This binder is a 73-residue minibinder against ribonuclease VapC from Actinomycetota; VapC proteins are best known as the toxin half of bacterial toxin–antitoxin pairs. Structures and outcomes alike are computed here: the labels on each step rest on predicted interface scores, not on measured affinities.

Target sequence: MTTSGPTTFVDTNVLVYAHDKGQGERSDIAESILRSLWESDTGIVSTQVLQEFYAEVTKKLNPPMPPAEARDLVIQYGPWCTQDTDLQLLVSASRLHQDHQVSWRDALIIEAALRSGASTLLTEDLHHGRIFGTLTVRDPFRPAR

Starting design: SLEEAVETLRRFRERHPRQAEFLFGHFGVDLDDPDALSDERDRRGVEELARFMIRHYPKYAPDYVRRLERALA

The predicted pose of the binder on its target:
Amino acid sequence: MTTSGPTTFVDTNVLVYAHDKGQGERSDIAESILRSLWESDTGIVSTQVLQEFYAEVTKKLNPPMPPAEARDLVIQYGPWCTQDTDLQLLVSASRLHQDHQVSWRDALIIEAALRSGASTLLTEDLHHGRIFGTLTVRDPFRPAR
Amino acid sequence: SLEEAVETLRRFRERHPRQAEFLFGHFGVDLDDPDALSDERDRRGVEELARFMIRHYPKYAPDYVRRLERALA
Repeated sequence: MTTSGPTTFVDTNVLVYAHDKGQGERSDIAESILRSLWESDTGIVSTQVLQEFYAEVTKKLNPPMPPAEARDLVIQYGPWCTQDTDLQLLVSASRLHQDHQVSWRDALIIEAALRSGASTLLTEDLHHGRIFGTLTVRDPFRPAR
Repeated sequence: SLEEAVETLRRFRERHPRQAEFLFGHFGVDLDDPDALSDERDRRGVEELARFMIRHYPKYAPDYVRRLERALA
């Protein structure tokens, strides 16, 4: 069942945009990306991403997503969830936080992506093209210019 | 019929084995059991899984959703 293709770690805001139709073009872009990752079976998230996703969609969407629907979406993304926050992740992230001038939250996400073996981290919250070891940050919403 | 739904779910598993492993496990569905529809619990698991897919996968797996809709109609 293995795929030989590269895997992509998906940050919280990309998931949220896919389920927030009020975001227009960003929603369409996120949805298309998630569909492609689903078809190729190359998407990865962490429990931290799913925690943040649940909180965001139940509080900040207009109208807020009902908790039962948000739970079903967490289940839908369950096959992608290969990373959990454990002590080793915290320790590794603290070194990244110390050495690379990223926020604590971002350090945890980057380390989860690295530990997952992903080649790409999809997020709008870091500089596009930034490299952390074998991981390249991509902003899927980057304007053409 | 639920038999048609099981056939569709087997095709889905063949195409998307990682997603199927998680989803089928969550709904208690075991399609390798020759008695997969033998009791009410097994039938309910298959039906619940199919309805979950119909609700949440229209854009990601439209062909499977369409087949499941027909199977449960």

The starting design is a small helical bundle. In its modelled pose it covers a patch of the target with a greasy middle, made by Trp38, Ile75 and Pro79, and acidic residues around it: Glu31, Glu39, Asp41 and Asp72.

Binder residues Phe12, His16, Gln19, Tyr57, Tyr60 and Ala61 all pack on the target's Trp38. From helix 2, binder Phe22 reaches the target's Ile75, Gly78 and Pro79, and His26 touches Ile75. From helix 3, binder Phe52 packs on Asp72, Ile75 and Gln76, while His56 hydrogen-bonds to Asp72. Two binder charges pair with target acids: Arg18 with Asp41, and Lys59 with Glu31.

Each step below starts from the best design so far and is compared with it. Mutations are carried forward only when a step improves on that design.

## Step 1: His16→Asn and Phe52→Ala

His16→Asn, in the loop between helices 1 and 2, is combined with Phe52→Ala in helix 3. The pair is predicted to be damaging. In the starting design, His16 packs on the target's Trp38, and Phe52 on Asp72, Ile75 and Gln76. With both changed, the binder can no longer be placed reliably, so there are no new contacts to read. Alanine probably leaves too little side chain to cover Ile75, though Asn16 may share the blame.

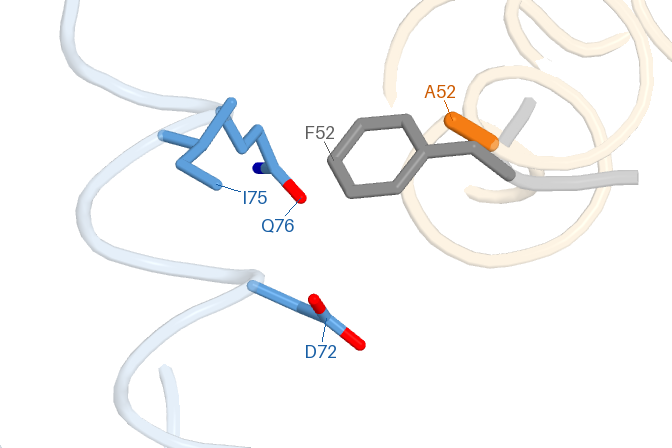
Close-up of Phe52→Ala near the target's Asp72, Ile75 and Gln76, with the old side chain gray, the new one orange and the target's residues blue. Each close-up shows one of several predicted models, with close polar atoms joined by dashes; the text counts only contacts that most of the models share.

## Step 2: Phe22→Tyr, Leu23→Glu and Phe52→Val

Phe22→Tyr and Leu23→Glu are neighbors in helix 2; Phe52→Val is in helix 3. Together they are predicted to be damaging. Before the change, Phe22 packs on the target's Ile75, Gly78 and Pro79, Leu23 just grazes Ile75, and Phe52 covers Asp72, Ile75 and Gln76. Afterwards the model settles on no dependable pose. A charged Glu23 beside a greasy surface is a plausible problem, but the three mutations cannot be separated.

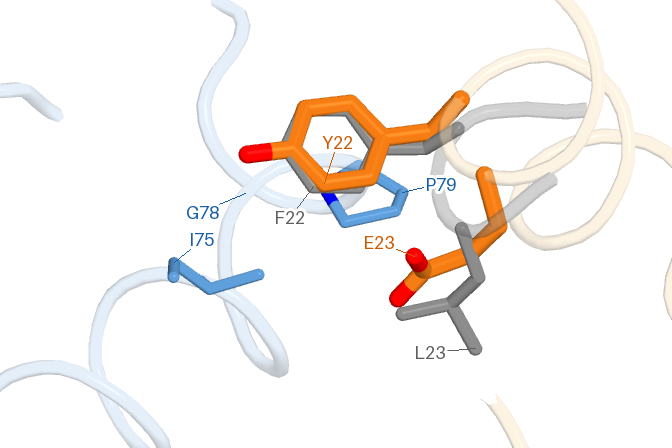
Close-up of Phe22→Tyr and Leu23→Glu with the target's Ile75, Gly78 and Pro79.

## Step 3: Pro17→Asp and Gln19→Leu

Both mutations, Pro17→Asp and Gln19→Leu, fall at the start of helix 2, and the combination is predicted to be damaging. Pro17 has no lasting contact with the target, whereas Gln19 packs on its Trp38 and Pro79. The variant's placement is uncertain. Asp17 brings a negative charge close to a target surface rich in acids, which may be unfavorable; what Leu19 contributes is unclear.

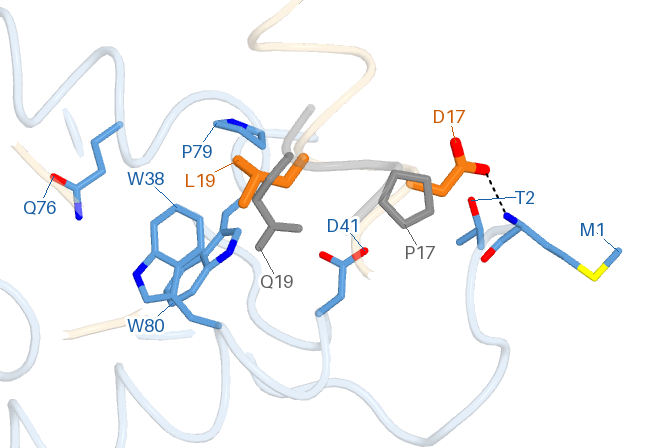
Close-up of Pro17→Asp and Gln19→Leu, with target residues including Trp38, Asp41 and Pro79.

## Step 4: Arg18→Phe, Lys59→Arg and Ala61→Pro

Arg18→Phe in helix 2 joins Lys59→Arg and Ala61→Pro, both in the loop after helix 3. This set, too, is predicted to be damaging. Arg18 forms a salt bridge with the target's Asp41 and a hydrogen bond to the backbone of Pro79. Lys59 pairs with Glu31, despite the target's Lys21 nearby, and Ala61 packs on Trp38. No trustworthy pose remains. Arg59 keeps its positive charge, but Phe18 cannot pair with Asp41, a likely part of the loss.

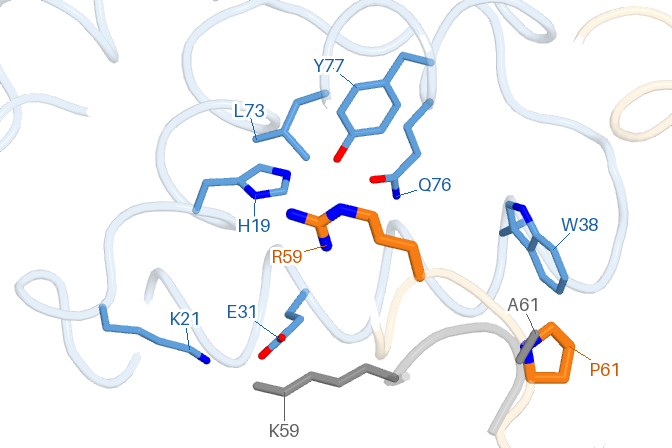
Close-up of Lys59→Arg and Ala61→Pro, with the variant laid onto the earlier design's pose and target residues including Glu31 and Trp38.

## Step 5: His26→Arg and Ala61→His

His26→Arg is in helix 2 and Ala61→His in the loop after helix 3. The pair is predicted to be highly advantageous, and both mutations are carried forward. The new side chains do little themselves: Arg26 holds no steady contact where His26 packed on the target's Ile75, and His61 only brushes Trp38.

The whole binder shifts instead. Binder His16 now packs on the target's Glu39 and hydrogen-bonds to its backbone, and the backbone of Arg18 hydrogen-bonds to Asp41. In exchange, Phe12 leaves Trp38, Phe22 leaves Ile75, and the Arg18–Asp41 salt bridge is lost. The contacts do not show which mutation causes the shift.

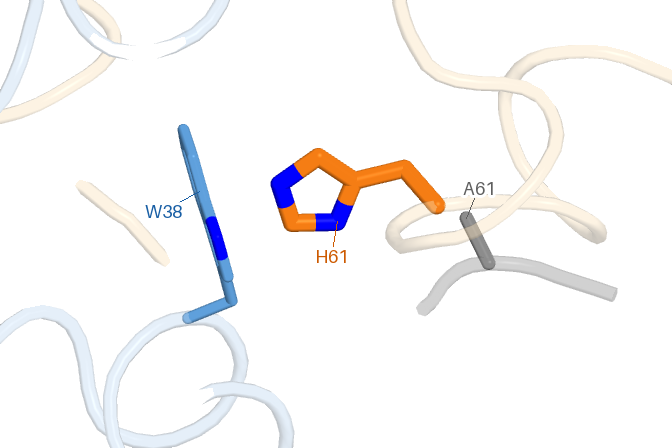
Close-up of Ala61→His beside the target's Trp38.

## Step 6: His16→Lys, Arg44→Glu and His56→Gln

His16→Lys is in the loop between helices 1 and 2, while Arg44→Glu and His56→Gln are in helix 3. The trio is predicted to be advantageous, and all three join the best design so far. Lys16 keeps the contacts His16 made with the target's Glu39 and Asp41 and adds a salt bridge with Glu39, although binder Arg15 gives up its own.

Position 44 touches nothing before or after. Gln56 keeps its backbone hydrogen bond to the target's Gln76 but packs on Gln76 instead of Asp72 and Ile75. A positive side chain facing Glu39 is the clearest candidate for the gain, without being proven.

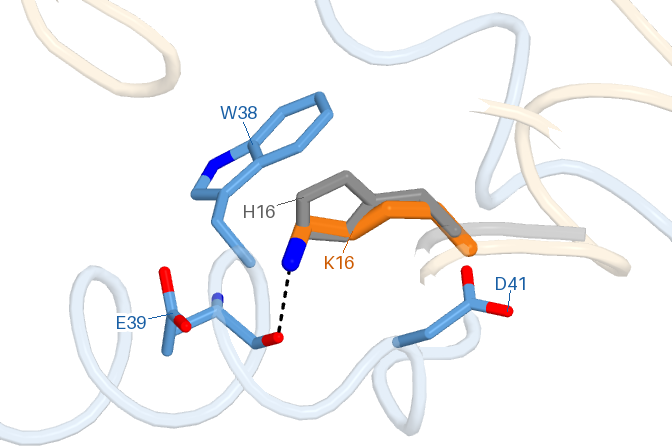
Close-up of His16→Lys with the target's Trp38, Glu39 and Asp41.

## Step 7: Glu4→Arg and Gln19→Tyr

Glu4→Arg in helix 1 and Gln19→Tyr in helix 2 are together predicted to be severely damaging. Glu4 has no steady contact. Gln19, in the shifted pose, is a hub: its side chain hydrogen-bonds to the target's Asp41 and to the backbone of Trp38, its own backbone also bonds to Asp41, and it packs on Trp38, Asp41 and Pro79. The variant has no reliable placement. Tyrosine is bulkier and lacks the amide, so it probably cannot replace this set of contacts.

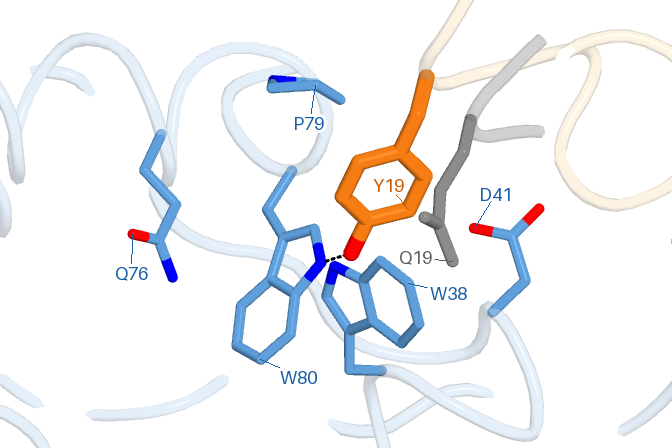
Close-up of Gln19→Tyr with target residues including Trp38, Asp41 and Pro79.

## Step 8: Gln19→Lys, Phe22→Trp and Tyr57→Asn

Gln19→Lys and Phe22→Trp sit in helix 2, Tyr57→Asn in the loop after helix 3. A severely damaging effect is predicted for the three together. Besides the Gln19 hub, they alter Phe22, which packs on the target's Gly78 and Pro79, and Tyr57, which packs on Trp38 and Gln76 and hydrogen-bonds to the backbone of Gln76. The predicted pose becomes unreliable. Asn57 has no aromatic ring to set against Trp38, one likely weakness among several.

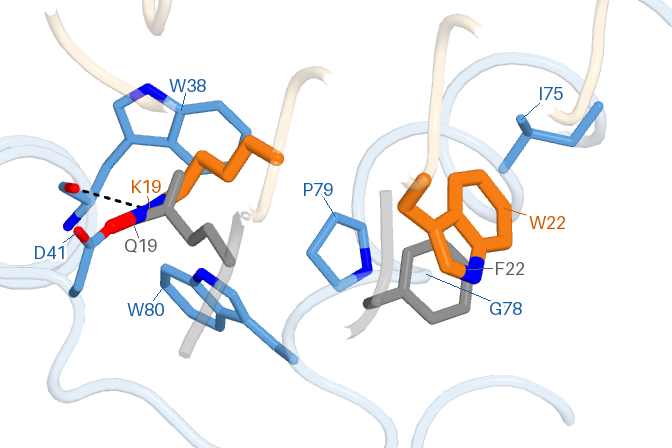
Close-up of Gln19→Lys and Phe22→Trp with target residues including Trp38, Asp41, Gly78 and Pro79.

## Step 9: Pro17→Tyr, Gln19→Phe and Leu23→Ile

Pro17→Tyr, Gln19→Phe and Leu23→Ile all lie along helix 2, and as a group they are predicted to be severely damaging. Pro17 lightly touches the target's Thr2, Ser4 and Asp41, and Leu23 packs on Pro79. Once more the placement cannot be trusted. Phe19 has no polar group to keep the side-chain hydrogen bonds of Gln19, which probably matters more than the mild Leu23→Ile, but the step does not test them apart.

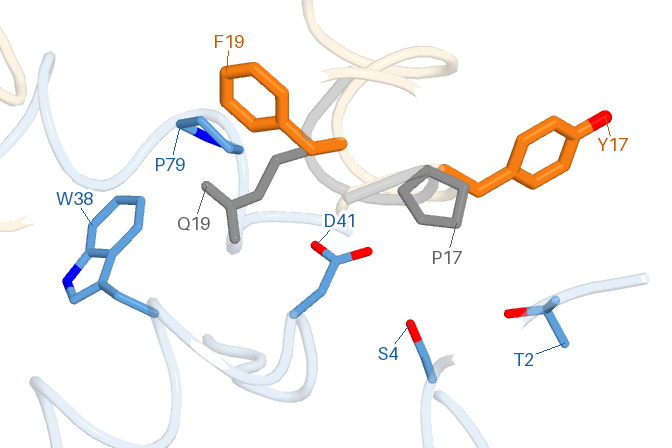
Close-up of Pro17→Tyr and Gln19→Phe, with the variant laid onto the earlier design's pose and the target's Thr2, Ser4, Trp38, Asp41 and Pro79.

## Step 10: Lys16→Ile, Arg18→Asn and Lys59→Gln

Lys16→Ile, Arg18→Asn in helix 2 and Lys59→Gln in the later loop are predicted to be severely damaging together. Here the pose holds, so the losses are visible. Ile16 still packs on the target's Asp41 but loses every contact with Glu39. Asn18 keeps its hydrogen bonds to Asp41, yet gives up Ser4 and Thr7 for packing on Thr2. Gln59 hydrogen-bonds to Glu31 where Lys59 made a salt bridge, and no longer packs there or on Arg35. Removing positive charge opposite target acids is the likely common thread.

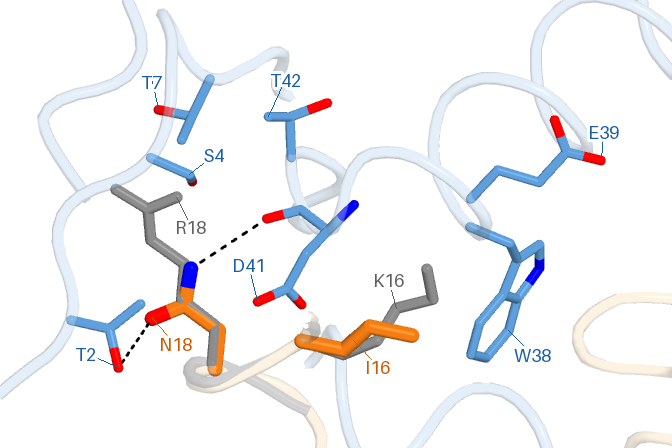
Close-up of Lys16→Ile and Arg18→Asn with target residues including Ser4, Thr7, Glu39 and Asp41.

## Step 11: Arg18→Phe and Gln56→Ala

Arg18→Phe in helix 2 and Gln56→Ala in helix 3 make a pair predicted to be severely damaging. Arg18 hydrogen-bonds to the target's Ser4 and to the backbone of Asp41, and packs on Thr7 and Asp41. Gln56 packs on Gln76. The variant yields no pose worth interpreting. Phenylalanine cannot make the polar side-chain contacts of arginine, a probable reason, while the share due to Ala56 is unknown.

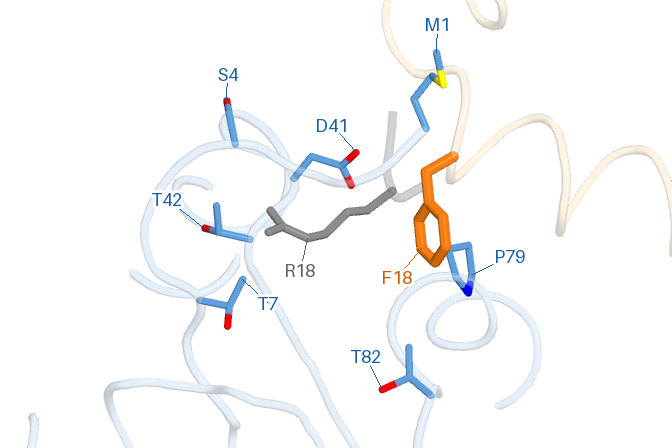
Close-up of Arg18→Phe with target residues including Ser4, Thr7 and Asp41.

## Step 12: Glu14→Tyr and Pro17→Arg

With Glu14→Tyr in helix 1 and Pro17→Arg at the start of helix 2, the result is predicted to be severely damaging. Position 14 makes no steady contact either way. Arg17 skims the target's Met1 and Asp41, where Pro17 skimmed Thr2, Ser4 and Asp41. The larger changes are next door: binder Lys16 loses its salt bridge with Glu39 and its packing on Asp41, and Arg18 loses Thr7. Why they let go is not evident from the contacts.

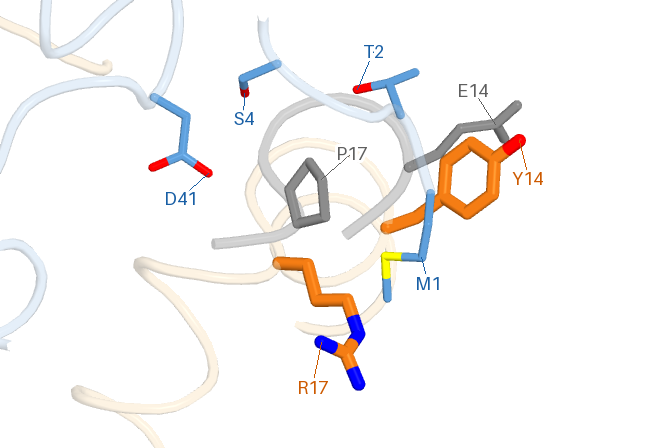
Close-up of Glu14→Tyr and Pro17→Arg with the target's Met1, Thr2, Ser4 and Asp41.

## Step 13: Arg26→Gln and Tyr57→Arg

Arg26→Gln in helix 2 and Tyr57→Arg in the loop after helix 3 are predicted to be severely damaging. Gln26 grazes the target's Ile75 just as Arg26 does. Arg57, however, holds nothing, where Tyr57 packed on Trp38 and Gln76. The binder shifts, Lys16 swaps its salt bridge from Glu39 to Asp41, and Phe22 gains Ile75. Losing the aromatic ring on Trp38 is the likeliest cause.

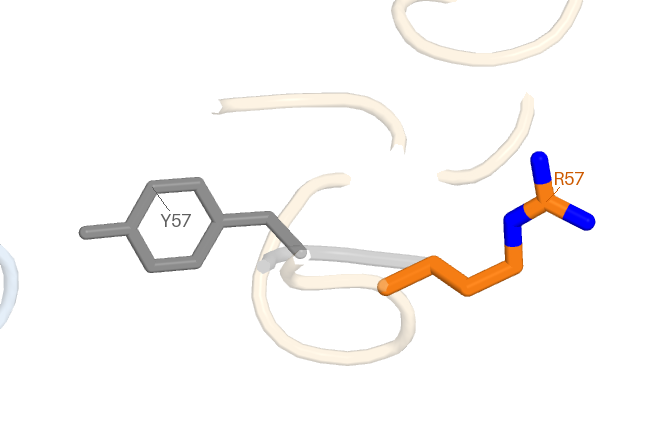
Close-up of Tyr57→Arg, with the old binder laid onto the new pose and no target residue close enough to be drawn.

## Step 14: Arg18→Leu, Phe22→Gln and Phe52→Trp

Arg18→Leu and Phe22→Gln in helix 2, with Phe52→Trp in helix 3, are predicted to be severely damaging as a set. The side chains replaced are the Arg18 that holds the target's Ser4 and Asp41, the Phe22 on Gly78 and Pro79, and the Phe52 on Ile75. No firm pose survives. Polarity is reversed at both helix 2 positions, a reasonable explanation, whereas the effect of the larger Trp52 stays hidden.

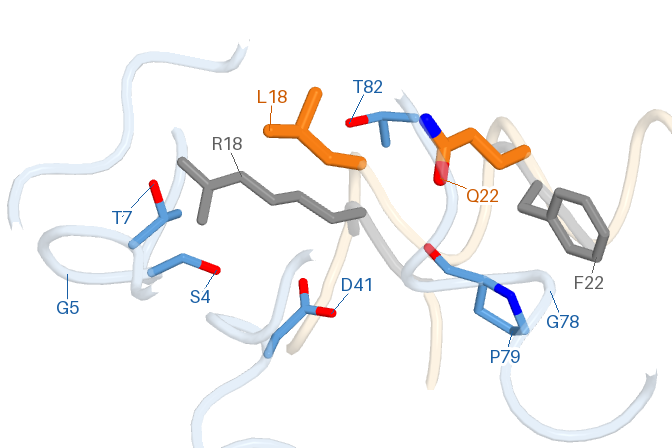
Close-up of Arg18→Leu and Phe22→Gln, with the variant laid onto the earlier design's pose and target residues including Ser4, Asp41, Gly78 and Pro79.

## Step 15: Tyr57→Phe and Lys59→Ile

Tyr57→Phe and Lys59→Ile, two positions apart in the loop after helix 3, are predicted to be damaging. Phe57 still packs on the target's Trp38 and Gln76 but loses the hydrogen bond to the backbone of Gln76. Ile59 still packs on Glu31 and Arg35, without the salt bridge to Glu31 or the backbone hydrogen bond to Arg35. Binder residues Phe22 and Arg26 gain packing on Ile75, which evidently does not compensate. The shapes are largely kept, so the lost polar contacts are the probable cost.

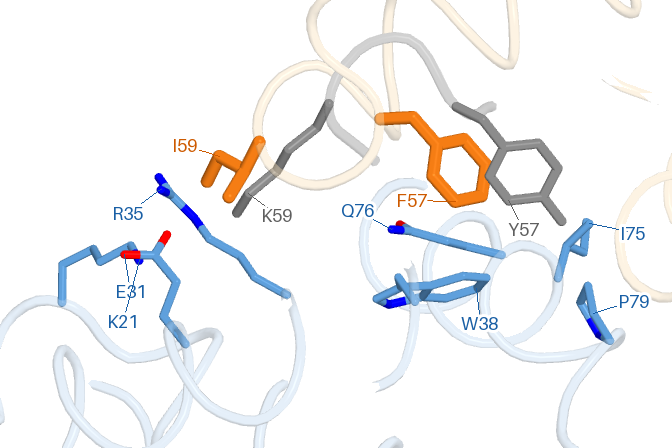
Close-up of Tyr57→Phe and Lys59→Ile with target residues including Glu31, Arg35, Trp38 and Gln76.

## Step 16: Phe22→Trp and Gln56→His

Phe22→Trp in helix 2 and Gln56→His in helix 3 are predicted to be tolerated, with no real change either way, and the best design so far keeps Phe22 and Gln56. Trp22 still packs on the target's Gly78 and Pro79 and adds a hydrogen bond to the backbone of Gly78. His56 returns to Asp72 and Ile75 and keeps its backbone hydrogen bond to Gln76. Both replacements are aromatic and find partners, which may be why little changes.

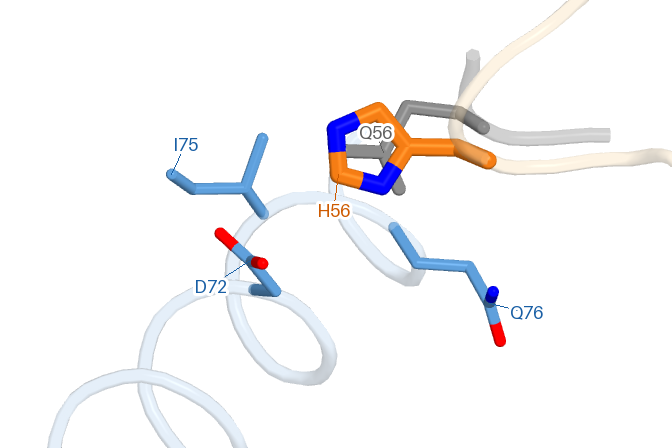
Close-up of Gln56→His with the target's Asp72, Ile75 and Gln76.

## Step 17: Glu14→His, Gln19→His and Phe52→Leu

Glu14→His in helix 1, Gln19→His in helix 2 and Phe52→Leu in helix 3 are predicted to be severely damaging in combination. Glu14 is idle at the interface, but Gln19 is the hub on the target's Trp38, Asp41 and Pro79, and Phe52 packs on Ile75. The model cannot place this variant with any certainty. Histidine is polar, yet it probably cannot reproduce the contacts of the glutamine amide; Leu52 also gives up an aromatic ring.

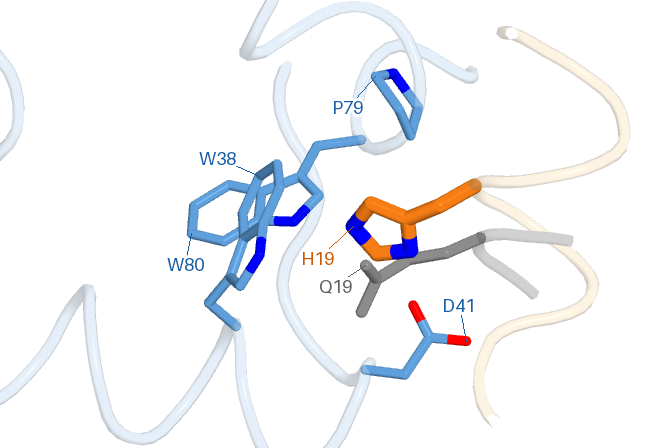
Close-up of Gln19→His with the target's Trp38, Asp41, Pro79 and Trp80.

## Step 18: Pro17→Arg and Lys59→Gln

Pro17→Arg in helix 2 and Lys59→Gln in the later loop are together predicted to be severely damaging. Pro17 has only light contacts with the target, while Lys59 forms a salt bridge with Glu31, packs on Glu31 and Arg35, and hydrogen-bonds through its backbone to Arg35. The resulting pose is not dependable. Gln59 has no charge to offer Glu31, a likely part of the problem, with Arg17 a possible partner in it.

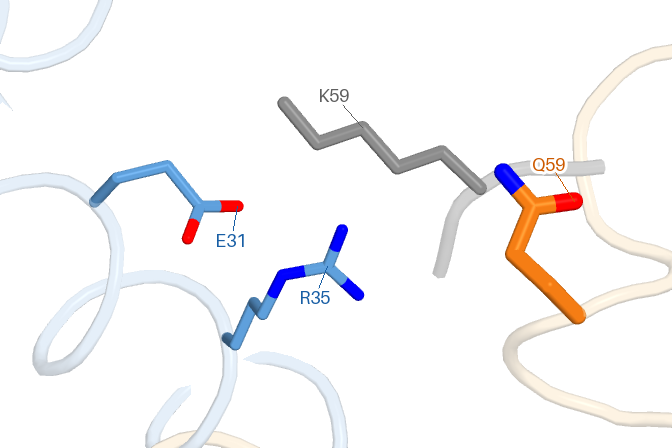
Close-up of Lys59→Gln, with the variant laid onto the earlier design's pose and the target's Glu31 and Arg35.

## Step 19: Arg26→Phe, Pro58→Gly and Tyr64→Phe

Arg26→Phe in helix 2, Pro58→Gly in the loop after helix 3 and Tyr64→Phe in helix 4 are predicted to be damaging together. Phe26 now packs on the target's Ile75, and binder Phe52 gains Asp72 and Gln76. Positions 58 and 64 make no steady contact before or after. Meanwhile Lys16 loses its salt bridge with Glu39 and its packing on Asp41, and Arg18 loses Thr7. The added greasy contact seems not to repay those losses.

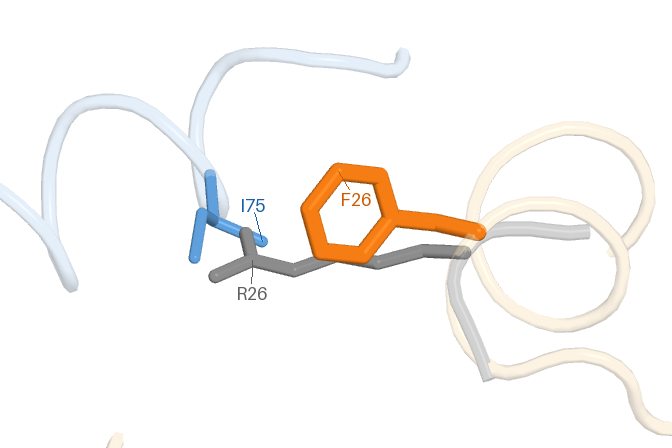
Close-up of Arg26→Phe beside the target's Ile75, with the old binder laid onto the new pose.

## The final design

The best design overall is the one reached at step 6. It carries His16→Lys, His26→Arg, Arg44→Glu, His56→Gln and Ala61→His, and is predicted to be far better than the starting design.

Final design: SLEEAVETLRRFRERKPRQAEFLFGRFGVDLDDPDALSDERDREGVEELARFMIRQYPKYHPDYVRRLERALA

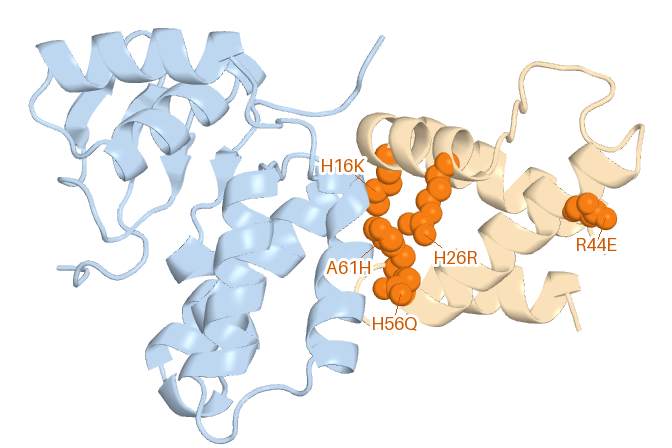
The whole final complex, with the target pale blue, the binder pale orange and the side chains that differ from the start shown as orange spheres.

## What this target wants from a binder

The predictions favor positive charge opposite the target's acids. Lysine at binder position 16 suits Glu39, while isoleucine there came with a large loss. Lysine at 59 suits Glu31; glutamine and isoleucine fared worse, and so did arginine, in the starting pose, so charge alone may not be enough. Arginine at 18 serves Ser4, Thr7 and Asp41, and no set containing Phe, Asn or Leu there did well.

Glutamine at 19 looks the hardest to replace: Leu, Tyr, Lys, Phe and His all appeared in losing sets, though never alone. Its amide meets both Asp41 and the backbone of Trp38.

The greasy middle favors aromatic side chains. Tyrosine at 57 does best, covering Trp38 and bonding to Gln76; Phe keeps only the packing, and Asn and Arg lose more. At 22, Phe works and Trp appears acceptable, while sets with Tyr or Gln failed. Phenylalanine at 52 is the safest choice over Ile75, since Ala, Val, Trp and Leu all came with losses. Position 56 seems more flexible, accepting Gln or His.

Best avoided are changes at Pro17, where Asp, Tyr and Arg all accompanied losses, and extra grease on Ile75 if it costs the contacts of Lys16 and Arg18. Most mutations were tried in company, so these are leanings of the predictions, not separate proofs.